Scientist: The target is a jacalin-type lectin domain-containing protein from a Solirubrobacterales bacterium.

Target sequence: MTLLATSFAIAARALYVHDEGRLRYIGSSGSLLREEGVATGTLPGQLQVHFFYSGASTTIKASFTIRGNGWSLSGEGRGTLNNPNSASPSFRGPMSITSGTGRYAHAHGKGELFGVFYRRRHYALTVQTLGQLHY

Starting minibinder: MKKLYIKLLKKVIEKIRSSDEAVKEGAKEMLNYLHQIFDAFKDEMTEEEQDFFLQAIVFFQREISLPPEEYDKELYIKAIKAAIKILE

Folding the sequences together gives this model.
């Protein structure tokens, strides 16, 4: 009875997410590009992103973590570079939120990632997300 | 070459103003022009101007993915006008 009532009382919550991240390069190893910065918007916090790409491919994969006070969210995404030979290649693709801690311990979500690089400044200038989070 | 892009950007503004159905295509055209302008003129821009174009690229990329009822024509036009001003 009490366990069943608790389970039904923990019904999934939904949150529409619009986040923007400003990232700076902090290191690389082979195909791995590590960037960190600040996320603002619906889920504000410290943002870490590992981008994975090959020079022969226009595909980018990303794994990310957002950390707030007492919580974290992690996920992954992928995208295709638009204008890959440009000084400022951009990307767009699906993302998912796959885990979290604290208030988001049971989180999952879906959406899109968007971003742009400017290699001369060694950063993804902005990464934005649109999606829904269930927690 | 700047004068050509200014003409093209003004045409994008007119397209966005012409109908709600044209806004997505106008935004897609703007995104393409932002890449072209940045590639052509980045070495003539201040750091602040470069940052504007980079932020505009991701902005329009995100806006294109929104459902049409969430589009904000006036915001897009304002951003395009800001790009024109940098080129002038």

Every structure here is a computer model, and every binding outcome is a prediction drawn from those models, not a measurement.

What happens with R to K at position 62, in the binder's third helix?

Colleague: The starting design has no reliable placement on the target, so R62 has no contacts to name. Predicted affinity falls. The lysine variant can't be placed reliably either, which leaves the drop unexplained.

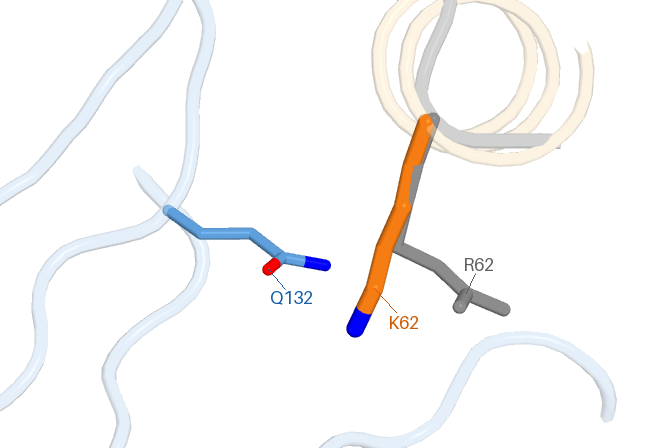
R to K at position 62 near target Q132, with the old binder laid onto the new pose and, as in all close-ups, the old side chain gray, the new one orange and target residues blue. In every panel, a dashed line is a polar contact in that particular model; the text counts only contacts that most of the models share.

Scientist: And Q to M at position 55, in the same helix?

Colleague: Q55 also has no known partners. The variant is a poorer predicted binder. Methionine trades a polar amide for a greasy chain, but with the binding geometry still uncertain, I can't tie that to the result.

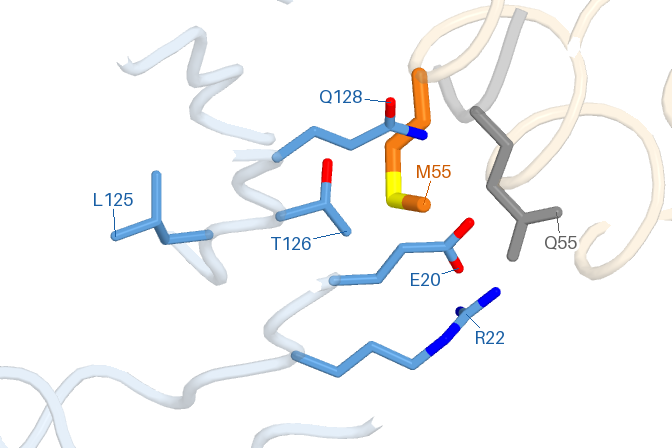
Q to M at position 55, with target E20, R22, L125, T126 and Q128.

Scientist: What about D to M at position 43, in the second helix, where the aspartate's contacts are unknown?

Colleague: Predicted affinity falls. The swap removes a negative charge, and the model still offers no trustworthy complex in which to look for a cause.

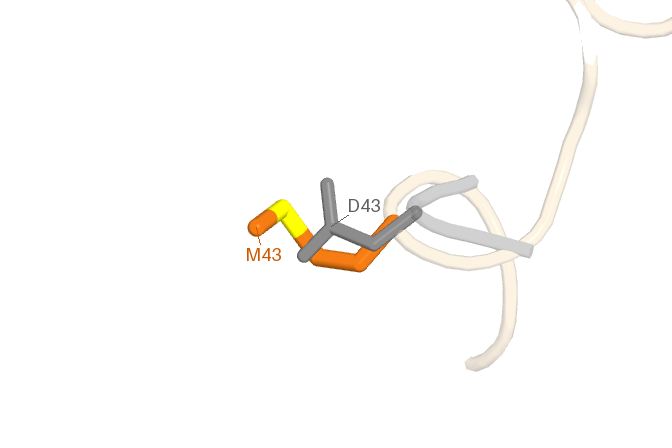
D to M at position 43, with the old binder laid onto the new pose and no target residue near enough to draw.

Scientist: Back in the third helix, how does I to Q at position 57 do?

Colleague: I can't assign I57 a partner, and the swap gives a poorer predicted binder. A hydrophobic side chain becomes polar, but where the glutamine would meet the target is unresolved.

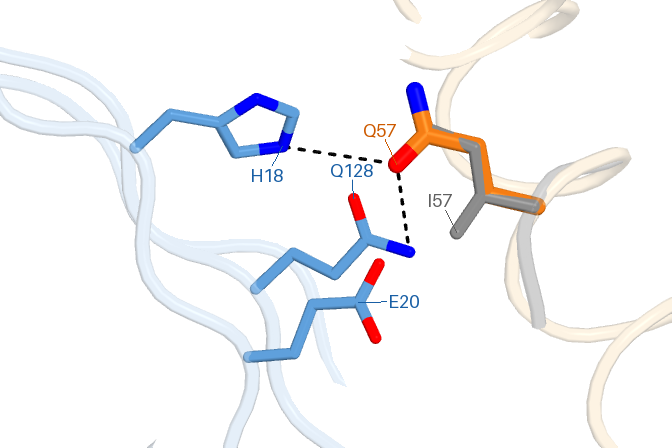
I to Q at position 57, with the old binder laid onto the new pose, showing target H18, E20 and Q128.

Scientist: Next door is V to T at position 58, again without established contacts.

Colleague: That lowers predicted affinity. Threonine has nearly the shape of valine, with a hydroxyl replacing a methyl, but the complex is too uncertain to show whether that matters. The starting design remains the incumbent.

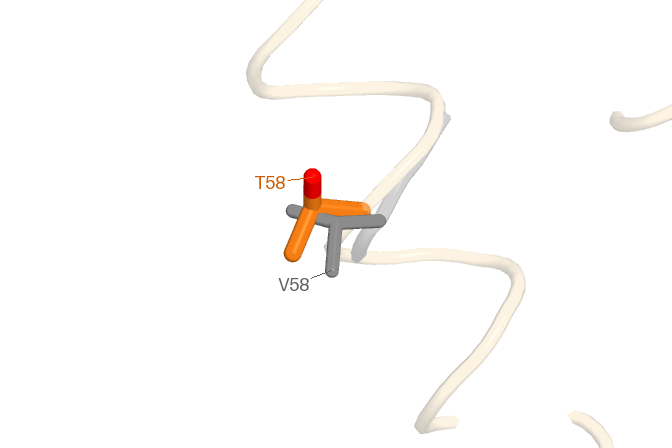
V to T at position 58, with the old binder laid onto the new pose and no target residue within drawing range.

Scientist: What does K to E at position 28 do, in the second helix?

Colleague: K28 has no identifiable partner. Predicted affinity rises, and this variant becomes the incumbent. The binder now has a modelled position on the target, yet E28 makes no consistent contact with it. The charge reversal might act through overall electrostatics or the binder's own helices, but the contacts don't explain the gain.

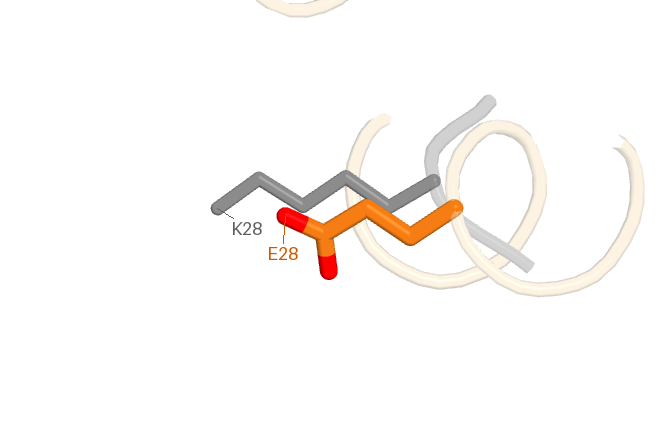
K to E at position 28, with no target residue close enough to draw.

Scientist: With E28 in place, take F to Y at position 38. That second-helix phenylalanine rests against target A87, S88 and Y118.

Colleague: Predicted affinity falls sharply, and the model loses its clear placement of the binder. The only addition is a hydroxyl, so I infer that this spot between a target loop and Y118 lacks either room or a hydrogen-bond partner for it.

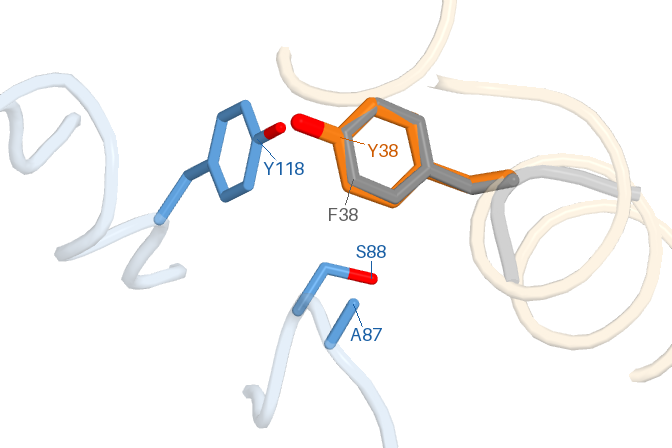
F to Y at position 38, with the variant laid onto the earlier pose, showing target A87, S88 and Y118.

Scientist: How about L to V at position 54? The leucine, in the third helix, lies against target V116, Y118 and Y123.

Colleague: It is a much poorer predicted binder, with no dependable docking. Valine is hydrophobic too, but it is shorter and less comfortable in a helix. It probably can't fill the space that leucine covers on this nonpolar patch.

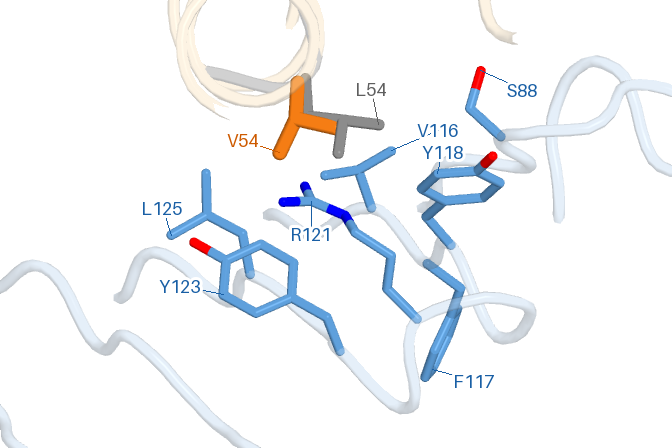
L to V at position 54, with the variant laid onto the earlier pose, showing target residues including V116, Y118 and Y123.

Scientist: Then Q to E at position 61, also in the third helix. The glutamine hydrogen-bonds to target S90 and the backbone of F91.

Colleague: Predicted affinity rises greatly, and the new incumbent carries E28 and E61. The glutamate hydrogen-bonds to target N82 and S90, sits against S90 and forms a salt bridge with R92. Elsewhere, binder Q55 gains a hydrogen bond to target T126, and binder R62 gains one to Q128. Glutamate keeps glutamine's reach and adds a negative charge, which likely suits these hydrogen-bond donors and helps seat the whole helix.

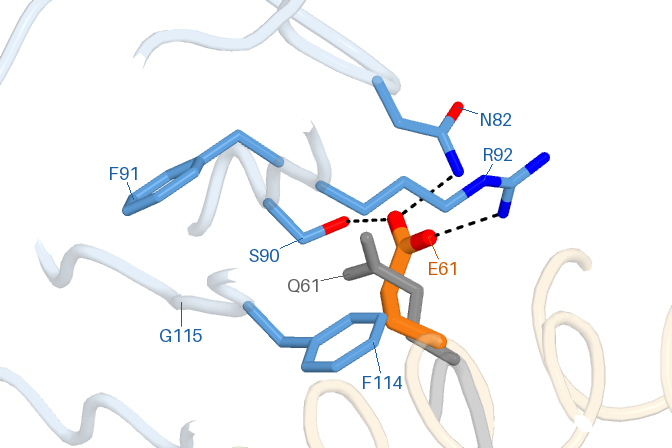
Q to E at position 61, with target residues including N82, S90, F91 and R92.

Scientist: What about V to M at position 58? The valine now nestles against target F114, G115, V116, T126 and Q128.

Colleague: The variant is a poorer predicted binder. Methionine still touches F114 and T126 and reaches target E20, but loses G115, V116 and Q128. Hydrogen bonds from binder Q55 to target T126 and from binder R62 to target H18 also go. Compact valine seems to fit close to the strands, where a longer chain may disturb its neighbors.

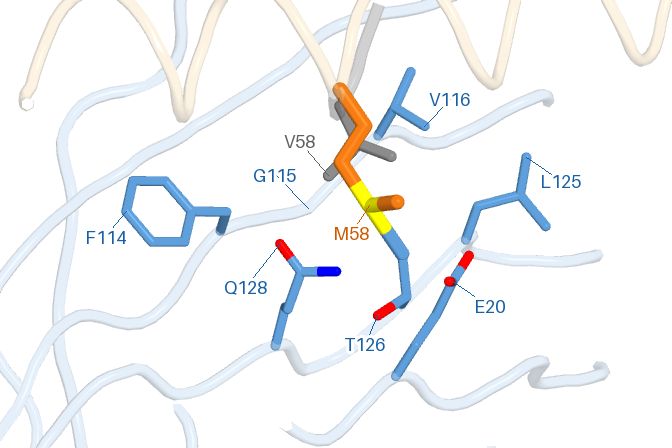
V to M at position 58, with target residues including E20, F114, G115, V116, T126 and Q128.

Scientist: And D to E at position 43, where the aspartate forms a salt bridge with target R120?

Colleague: Predicted affinity falls, so D43 stays. Glutamate makes the same salt bridge, and the contacts therefore don't account for the loss. Keeping a charge pair is no guarantee of an equal prediction.

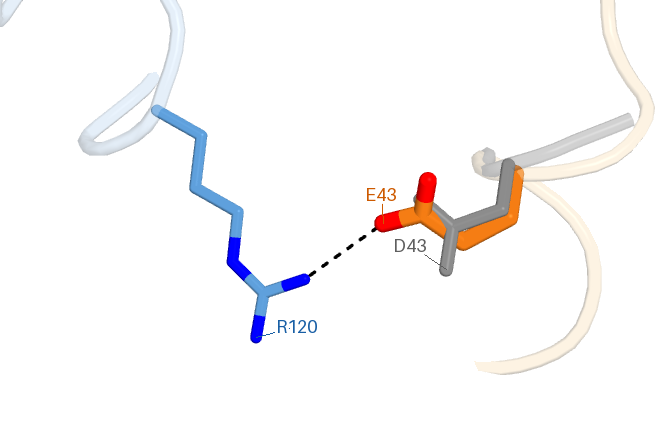
D to E at position 43, with target R120.

Scientist: Consider E to D at position 61. The glutamate engages target N82, S90 and R92.

Colleague: Predicted affinity drops steeply, and the binder no longer settles convincingly on the target. Aspartate has the same charge but is a methylene shorter, so it probably can't reach those partners from the helix. Charge alone appears insufficient here.

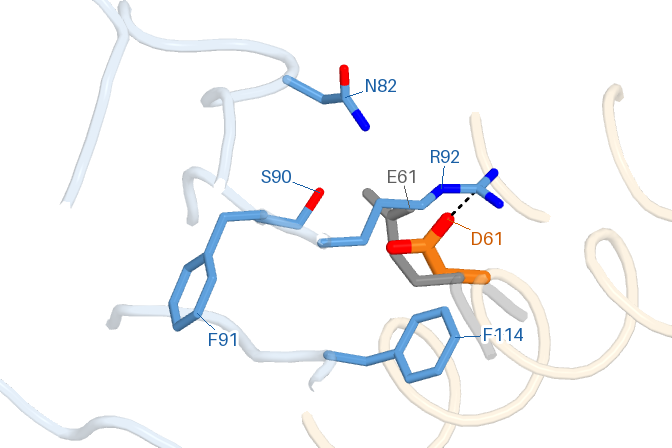
E to D at position 61, with target N82, S90, F91, R92 and F114.

Scientist: What follows from K to L at position 42? This second-helix lysine lies against target A87 and Y118, with its positive charge close to R120.

Colleague: It is a far better predicted binder, so L42 joins E28 and E61 in the incumbent. Leucine rests against R120. The likely benefit is that it removes a repulsion and gives the arginine's long side chain a nonpolar surface to lean on, though the swap doesn't separate those effects. The hydrogen bond from binder Q55 to target T126 disappears, so that bond seems dispensable.

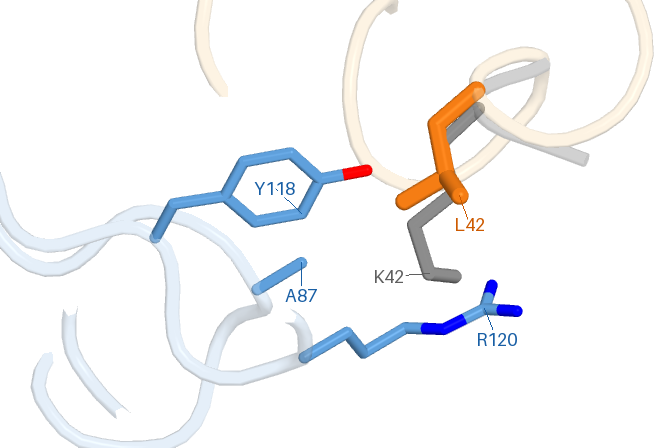
K to L at position 42, with target A87, Y118 and R120.

Scientist: Now R to E at position 62. The arginine lies along target F114 and L130 and hydrogen-bonds to Q128.

Colleague: Predicted affinity falls a long way, with no credible complex left to inspect. Glutamate is shorter, oppositely charged and unable to donate a hydrogen bond. Any of those could matter, and it also puts another acid right beside the binder's E61.

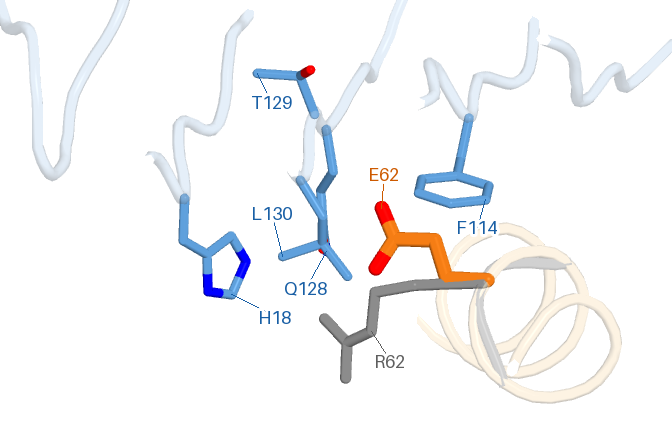
R to E at position 62, with the variant laid onto the earlier pose, showing target residues including H18, F114, Q128 and L130.

Scientist: What about E to N at position 61? In this incumbent the glutamate hydrogen-bonds to target N82 and S90 and presses against S90 and F114.

Colleague: That gives a much poorer predicted binder. Asparagine touches target R92 and makes a backbone-mediated hydrogen bond with it, but the N82, S90 and F114 contacts are gone. Glutamine has the length, aspartate has the charge and asparagine has neither, which suggests this site wants both.

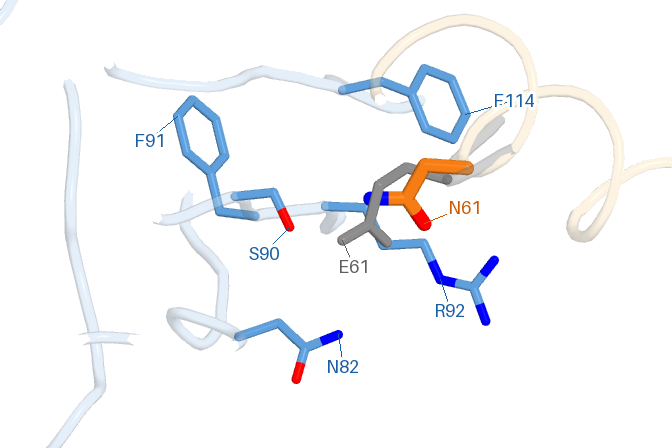
E to N at position 61, with target N82, S90, F91, R92 and F114.

Scientist: And Q to L at position 55, where the glutamine now only grazes target R22 and T126?

Colleague: Predicted affinity is about the same, and the incumbent keeps Q55. Leucine just brushes T126. Neither side chain seems to contribute much, although the earlier drop with methionine, in the starting design, cautions against assuming that anything will do.

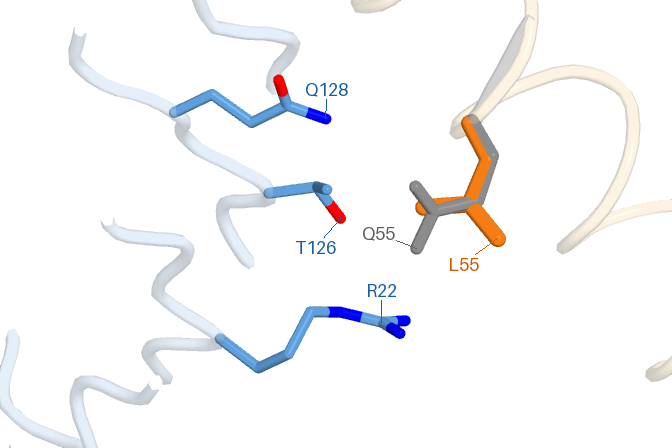
Q to L at position 55, with target R22, T126 and Q128.

Scientist: How does R to I at position 62 fare, given the arginine's contacts with target F114, L130 and Q128?

Colleague: Predicted affinity falls. Isoleucine touches F114 and Q128, but loses the hydrogen bond and the L130 contact, and binder V58 comes away from target T126. Nonpolar contact seems to replace only part of what arginine does. Lysine was also a poorer predicted binder in the starting design, so the guanidinium group may matter beyond its charge.

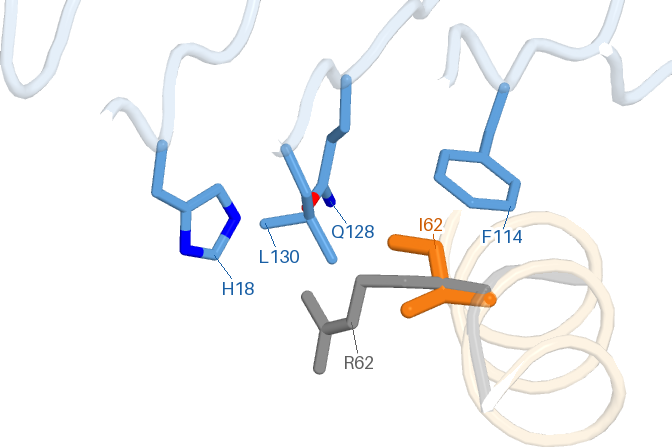
R to I at position 62, with target H18, F114, Q128 and L130.

Scientist: What about D to R at position 43, where the aspartate still pairs with target R120?

Colleague: Predicted affinity is essentially unchanged, and D43 is kept. The salt bridge gives way to a positive charge near R120, so the contacts don't explain this tolerance. The bridge may contribute little. The result also warns against crediting the gain at position 42 wholly to relief of repulsion.

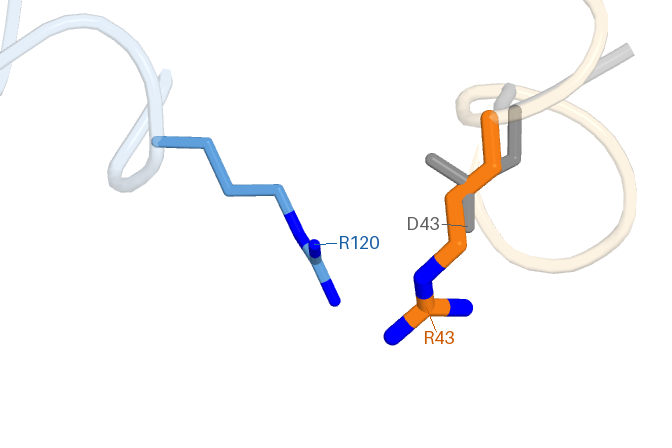
D to R at position 43, with target R120.

Scientist: Which design comes out best overall?

Colleague: The one with K to E at position 28, Q to E at position 61 and K to L at position 42. It is a far better predicted binder than the start, with a confidently modelled interface.

Final minibinder: MKKLYIKLLKKVIEKIRSSDEAVKEGAEEMLNYLHQIFDAFLDEMTEEEQDFFLQAIVFFEREISLPPEEYDKELYIKAIKAAIKILE

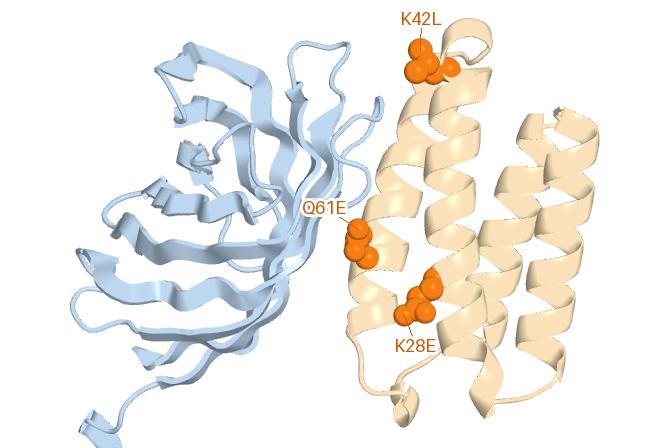
The whole final complex, with the target pale blue, the binder pale orange and the side chains that differ from the start as orange spheres.

Scientist: So what does this target want from a binder?

Colleague: The predictions favor a third helix lying across the target's strands, with close-fitting hydrophobic residues. Binder L54 covers target V116 and Y118, I57 touches V116, and compact V58 sits against F114 to V116, T126 and Q128. Position 61 favors glutamate, long enough to reach target N82 and S90 and negatively charged near R92, although that salt bridge is absent from the final model. Position 62 favors arginine, which combines contact with F114 and L130 with a hydrogen bond to Q128.

On the second helix, they favor phenylalanine at 38 against target A87, S88 and Y118, and leucine at 42 against R120. Glutamate at 28 is preferred without a direct contact. Other polar contacts appear in the model but go untested: binder H35 with target S88 and S90, D39 with A87, E47 with R121, Q50 with Y118, and D51 with R22.

The predictions argue against adding a hydroxyl at 38, restoring lysine at 42, shortening 54, lengthening 58, shortening or neutralizing 61, and replacing arginine at 62, especially with glutamate. Positions 43 and 55 each tolerate a quite different side chain, but no swap tried at either raises predicted affinity.